# A nanobody against a Paenibacillus integrase

The starting design is a nanobody modelled against a largely helical surface of a Paenibacillus site-specific integrase, with all three CDR loops taking part. Every structure and binding effect here is a computed estimate that experiments would have to confirm.

Target sequence, possibly a single domain: MNYIQGFEAYLRSKDRSENTVSCYIRDVLQFIAWYRGKTEYGLDKWIELDGVEYKKVLQSTNQAILTINRKIASINVFSQWMHQQGYIKEEIHIEAVRNKVVRQYRVVRSRSFCR

Starting binder: QVQLVESGGGLVQAGGSLRLSCAASGRISVSYAVGWFRQAQGKEREFVATISWFDGNTYYTNSVKGRFTISRDDATNTVYLQMNSLKPEDTAIYYCAAGYINVEGVGRGPSDYEYWGQGTQVTVSS

Numbering is sequential along each chain, with no antibody scheme. In the binder's CDR1, Arg27 forms a salt bridge with target Glu18 and a hydrogen bond with target Ser22. Binder Ser29 and Ser31 hydrogen-bond to target Glu8, and Val30 rests against target Ser22 and Ile25. Phe54 of CDR2 lies on target Leu29. In CDR3, Tyr100 leans on target Gln5, while Val103 meets target Tyr3 and Ile32 and makes a backbone hydrogen bond with target Arg36.

All substitutions are in the binder. Each mutant is built on and compared with the incumbent, the best design so far.

## CDR3 and the serine at position 31

What happens to binding if we go with p.Ser31Gly, p.Tyr100Arg, p.Ile101Phe and p.Asn102Ser? It is predicted to get much weaker. The mutant has no reliable placement on the target. It gives up the Ser31 hydroxyl that bonded to target Glu8 and the Tyr100 ring beside target Gln5, but no single substitution can be blamed. The starting design stays.

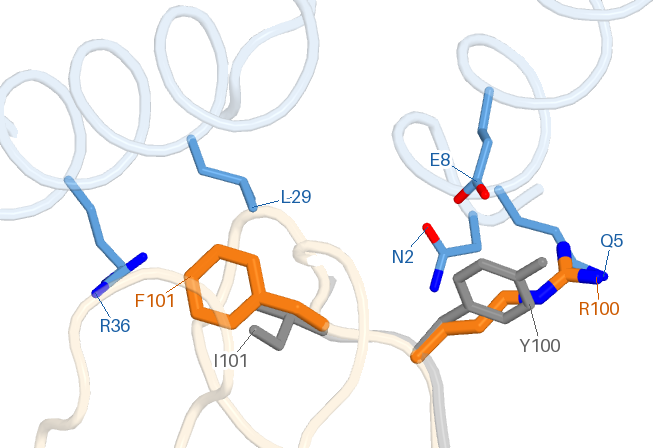
p.Tyr100Arg and p.Ile101Phe laid onto the earlier pose near target Asn2, Gln5, Glu8 and Leu29, with old side chains gray, new ones orange and target residues blue. These views use one predicted model apiece and draw its polar contacts as dashes; the text follows the consensus of the predictions, so the two can differ.

If p.Ile101Val went into the binder, would the complex be more or less stable? About equally stable, by prediction. Isoleucine only grazes target Asn2, Ile4 and Leu29, whereas valine settles against Leu29 and makes a backbone hydrogen bond with Asn2. Binder Arg27, however, comes near the like charge of target Arg12, which may offset the gains. The substitution is not kept.

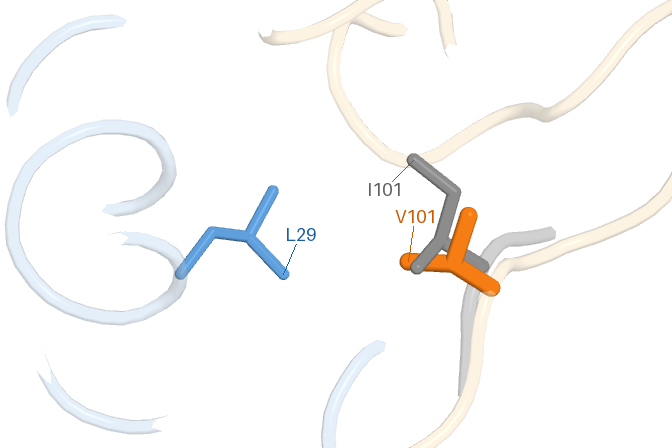
p.Ile101Val beside target Leu29.

How does p.Gly105Arg look for binding? Very promising: predicted binding improves greatly. Glycine brushes target Arg36, yet arginine has no lasting contact at all. Elsewhere, binder Phe54 gains target Gln30, Tyr100 gains target Glu8, and the Ile101 backbone bonds to target Asn2, while some contacts, including binder Ser29's hydrogen bond, lapse. The benefit is probably indirect, perhaps from reshaping CDR3. This mutant becomes the incumbent.

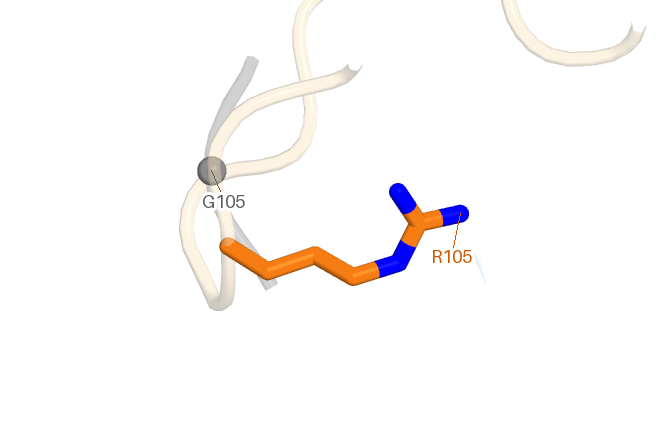
p.Gly105Arg, with the old binder laid onto the new pose and no target residue close enough to draw.

What happens to binding with p.Ser31Asp and p.Val103Ala? It is expected to fall sharply, and no dependable pose emerges. Aspartate would put a negative charge where serine bonded to target Glu8, and alanine would shrink the nonpolar contact with target Ile4 and Ile32. Either could be responsible, and neither is kept.

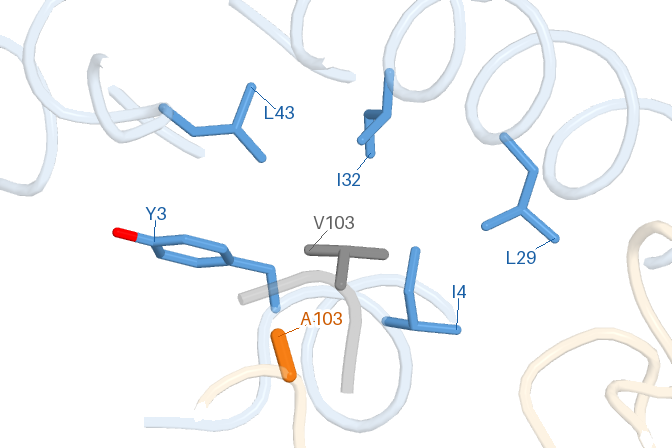
p.Val103Ala laid onto the earlier pose among target Tyr3, Ile4, Ile32 and Leu43.

Would p.Asn102Ser alone make the complex more or less stable? Much less stable, the prediction says. A faint contact with target Asn2 gives way to a faint one with target Arg36. Binder Glu104 leaves target Tyr3, while Ser29 regains its bond to target Glu8. Such small shifts do not explain the drop. Asn102 stays.

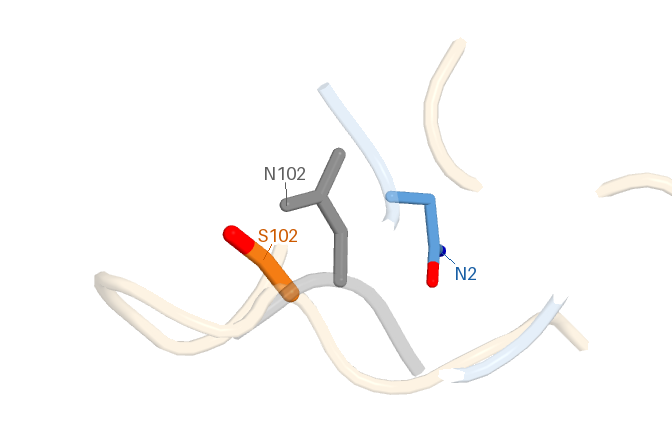
p.Asn102Ser near target Asn2.

## The loops facing target Glu8, Ile25 and Leu29

How do p.Ser31Gly, p.Gly107Asn, p.Arg108Thr and p.Glu114Gln look together? Promising: computed binding improves. Position 31 trades its hydrogen bond with target Glu8 for light contact with target Ile4, Ile25 and Leu29. Binder Ser29 now bonds to Glu8, and the Tyr100 backbone to target Asn2, although Ile101 slips off Leu29. The other substituted positions make no persistent contact before or after. Glycine may let CDR1 sit closer, but its share is not isolated. All four enter the incumbent.

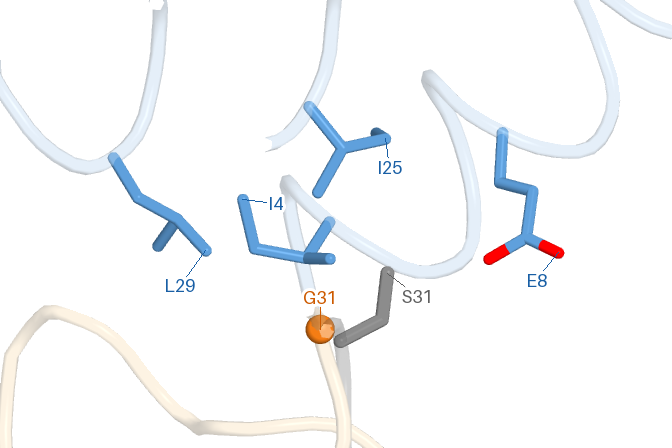
p.Ser31Gly near target Ile4, Glu8, Ile25 and Leu29.

What happens if we go with p.Arg27Ser, p.Gly31Glu, p.Phe54Met and p.Tyr100His? Predicted binding gets far weaker, and the binder cannot be placed with confidence. The salt bridge to target Glu18 is removed, an acid arrives near target Glu8, and the ring lying on target Arg26, Leu29 and Gln30 disappears. With Tyr100 altered too, the causes cannot be separated. The incumbent stands.

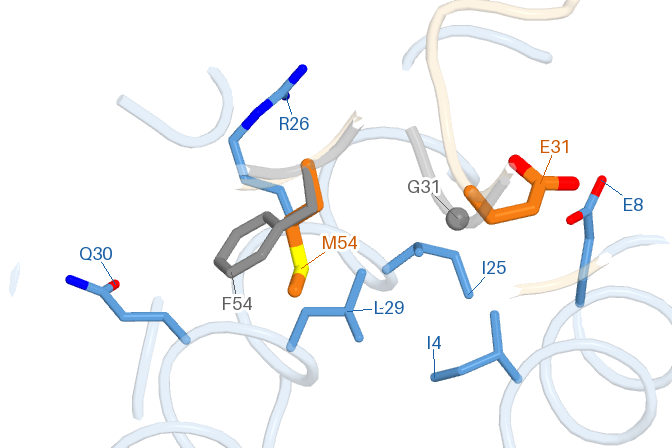
p.Phe54Met and p.Gly31Glu laid onto the earlier pose near target Glu8, Ile25, Arg26, Leu29 and Gln30.

If p.Gly31Ile went in, would the complex be more or less stable? Far less stable, as modelled. Isoleucine presses against target Glu8 and Ile25, and several CDR3 contacts appear. But binder Val30 loses Ile25, Ser29 loses its bond to Glu8, and Val103 loses target Tyr3. The added bulk seems to displace its neighbours, so more contact at one position need not help the whole. Glycine stays.

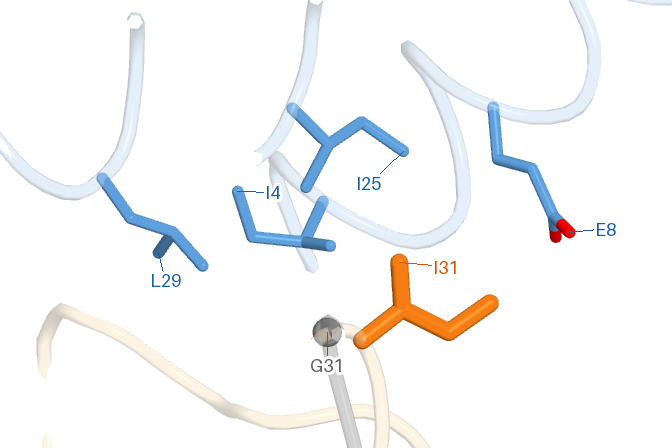
p.Gly31Ile among target Ile4, Glu8, Ile25 and Leu29.

How does the set p.Val30Ile, p.Phe54Thr, p.Tyr100Leu and p.Val103Lys look? Very poor: predicted binding deteriorates badly, leaving no trustworthy pose. Two aromatic rings go, the side chain against target Ser22 and Ile25 grows, and lysine brings charge to the hydrophobic patch of target Tyr3, Ile4 and Ile32. Any of these might contribute, and the set is dropped.

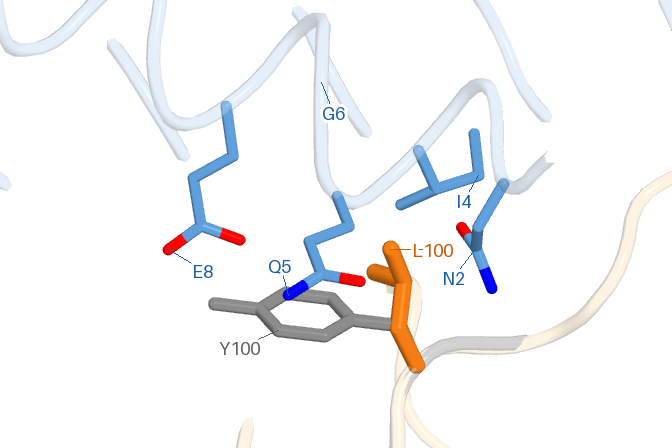
p.Tyr100Leu laid onto the earlier pose near target Asn2, Ile4, Gln5 and Glu8.

What happens to binding with p.Gly31Leu? It is predicted to weaken greatly, and the placement becomes uncertain. Glycine lies close to target Ile4, Ile25 and Leu29, which might seem to invite a hydrophobic side chain. Taken with isoleucine, this result suggests there is too little room. Glycine stays again.

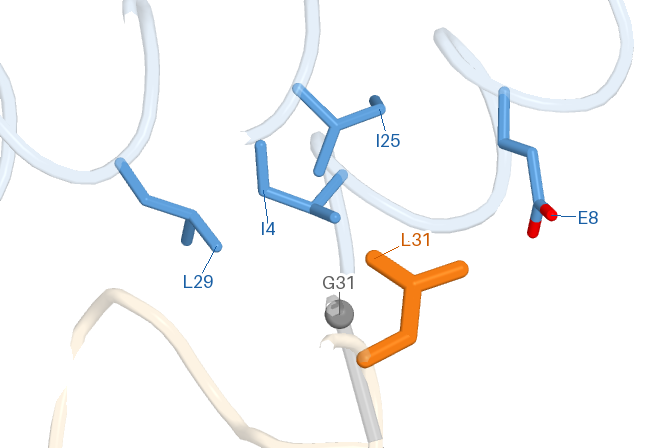
p.Gly31Leu near target Ile4, Glu8, Ile25 and Leu29.

## Tyr100 and the surrounding loops

With p.Val30Ala, p.Phe54Trp, p.Tyr100His and p.Ile101Asp, would the complex be more or less stable? Much less stable in the calculation, with no convincing arrangement. Alanine offers less surface to target Ile25, tryptophan needs more room at target Leu29, histidine is smaller than tyrosine, and aspartate brings charge near nonpolar residues. These remain untested explanations, and nothing is kept.

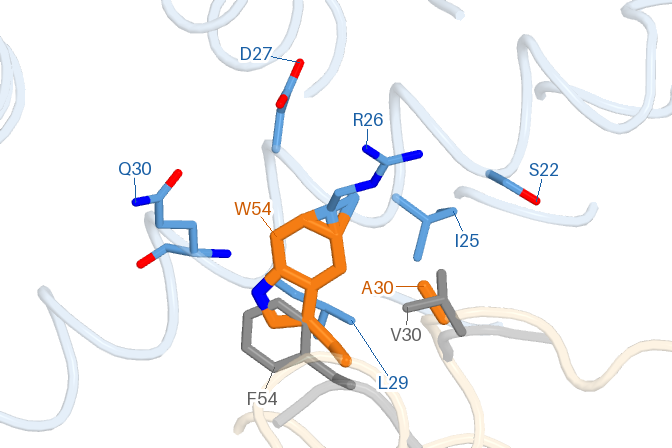
p.Phe54Trp and p.Val30Ala near target Ser22, Ile25, Arg26, Leu29 and Gln30.

How does p.Tyr100Glu look for binding? Very poor: a large loss is predicted, and the pose is unresolved. Tyrosine spreads over target Ile4, Gln5 and Glu8. Glutamate probably suffers both from lacking that broad ring and from repulsion by Glu8. Tyr100 is retained.

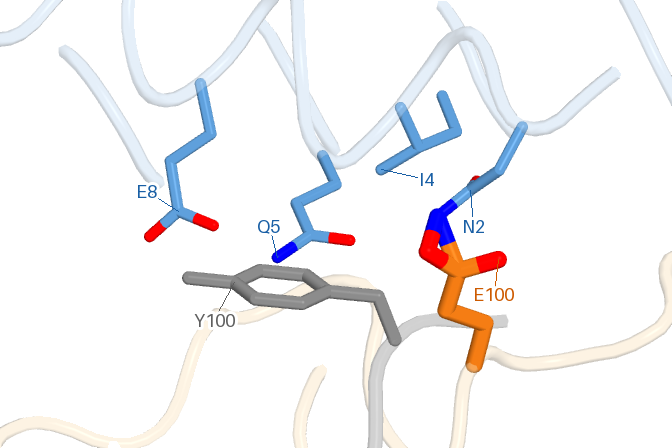
p.Tyr100Glu near target Asn2, Ile4, Gln5 and Glu8.

What happens to binding if we go with p.Tyr32Ser and p.Ala33Val? It improves in the prediction. Neither position holds a sustained contact before or after. Binder Ile101 returns to target Leu29, while Tyr100 lets go of target Glu8. The pair may adjust how the loops are supported, though the contacts leave the reason open. Both join the incumbent.

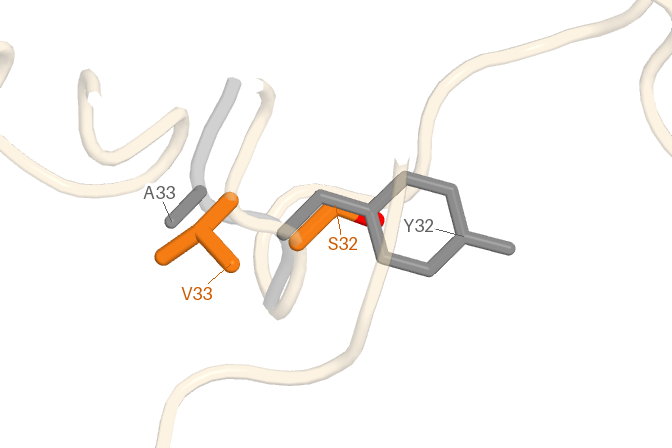
p.Tyr32Ser and p.Ala33Val, with no target residue close enough to draw.

If p.Arg27Leu and p.Tyr100Gly went in, would the complex be more or less stable? It is computed to be far less stable. Arg27 by now only skims target Glu18 and Asn19, and leucine rests against Glu18. Gly100 keeps the backbone bond to target Asn2 but loses target Ile4 and Gln5. The missing ring is the likelier cause, though losing arginine may matter too. The incumbent is unchanged.

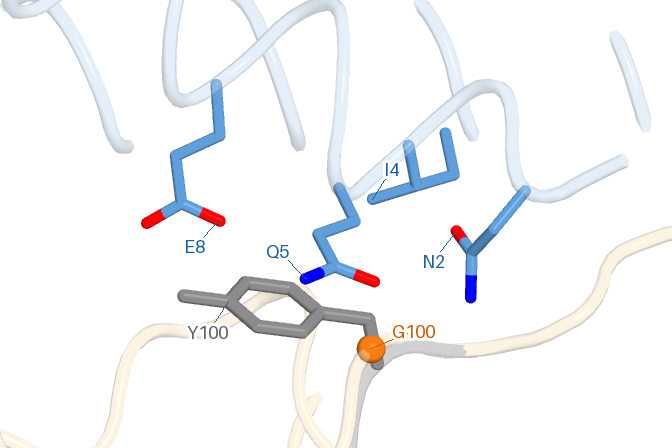
p.Tyr100Gly near target Asn2, Ile4, Gln5 and Glu8.

How do p.Arg27His, p.Gly31Arg, p.Tyr100Met and p.Gln114Thr look? Very poor: expected binding drops steeply, and no credible pose is found. Positions 27 and 114 had only glancing contacts. Suspicion therefore falls on arginine in the tight space by target Ile25 and on the loss of the ring over target Ile4 and Gln5. None is carried forward.

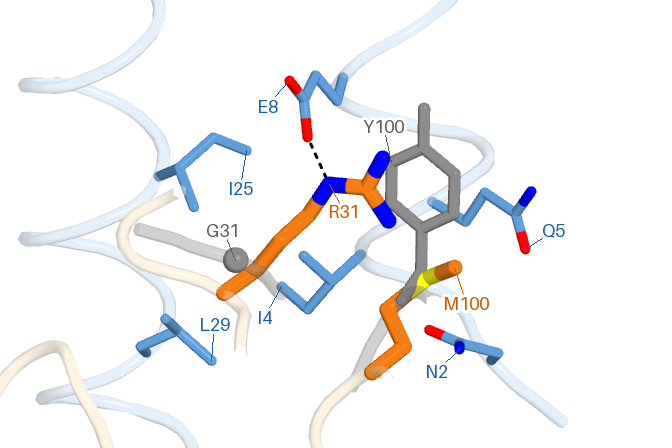
p.Gly31Arg and p.Tyr100Met near target Ile4, Gln5, Glu8, Ile25 and Leu29.

What happens with p.Arg27Tyr, p.Ile101Gly, p.Val103Gln and p.Glu104Gln? Binding is predicted to get much weaker, with the placement in doubt. Glycine removes the side chain against target Leu29, and Gln103 makes a hydrophobic contact polar. Glu104 had bonded to the backbone of target Leu43 close to the like charge of target Asp44. Any relief from neutralizing it fails to rescue this combination, and the incumbent stays.

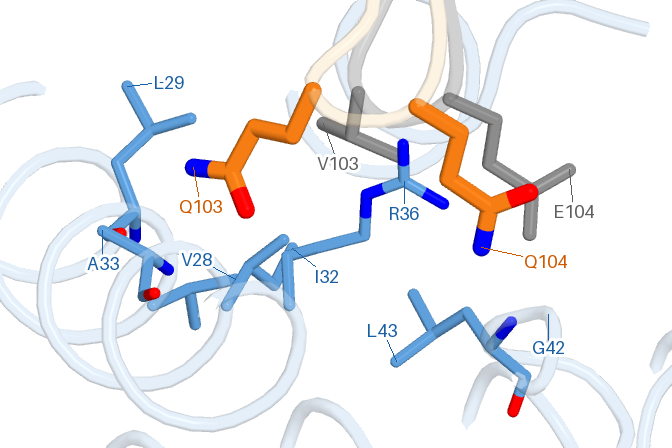
p.Val103Gln and p.Glu104Gln laid onto the earlier pose near target Leu29, Ile32, Arg36 and Leu43.

## The whole interface

The best design carries p.Ser31Gly, p.Tyr32Ser, p.Ala33Val, p.Gly105Arg, p.Gly107Asn, p.Arg108Thr and p.Glu114Gln. It is predicted to bind far better than the start, with a confidently modelled interface.

Final binder: QVQLVESGGGLVQAGGSLRLSCAASGRISVGSVVGWFRQAQGKEREFVATISWFDGNTYYTNSVKGRFTISRDDATNTVYLQMNSLKPEDTAIYYCAAGYINVERVNTGPSDYQYWGQGTQVTVSS

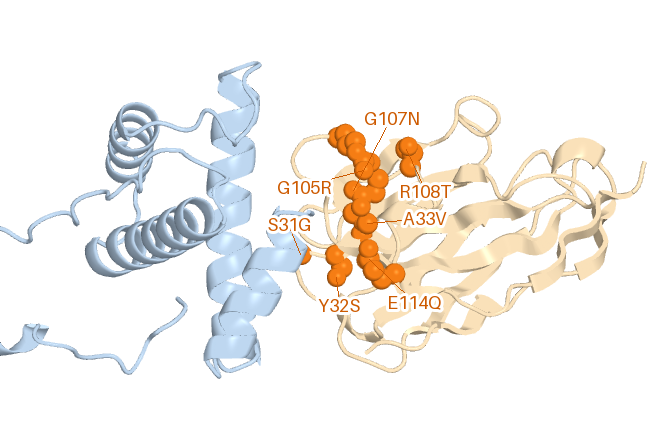
The final complex, with the target pale blue, the binder pale orange and side chains that differ from the start as orange spheres.

The predictions favor keeping a mostly hydrophobic set of binder contacts. Compact Val30 meets target Ser22, Ile25 and Arg26, and aromatic Phe54 covers target Arg26, Leu29 and Gln30. Val103 fits target Tyr3, Ile4 and Ile32. These three were changed only in combinations, so their individual needs are inferred. Position 100 favors tyrosine over target Ile4 and Gln5, and position 101 suits a branched nonpolar residue against target Leu29. Both make backbone hydrogen bonds with target Asn2, while binder Glu104 bonds to the backbone of target Leu43.

The predictions also favor a very small residue at binder position 31, asparagine over serine at 102, and arginine over glycine at 105, a reminder that residues with little direct contact can matter greatly. They argue against bulk at 31, an acid at 100 and, more tentatively, shrinking position 103 or making it polar.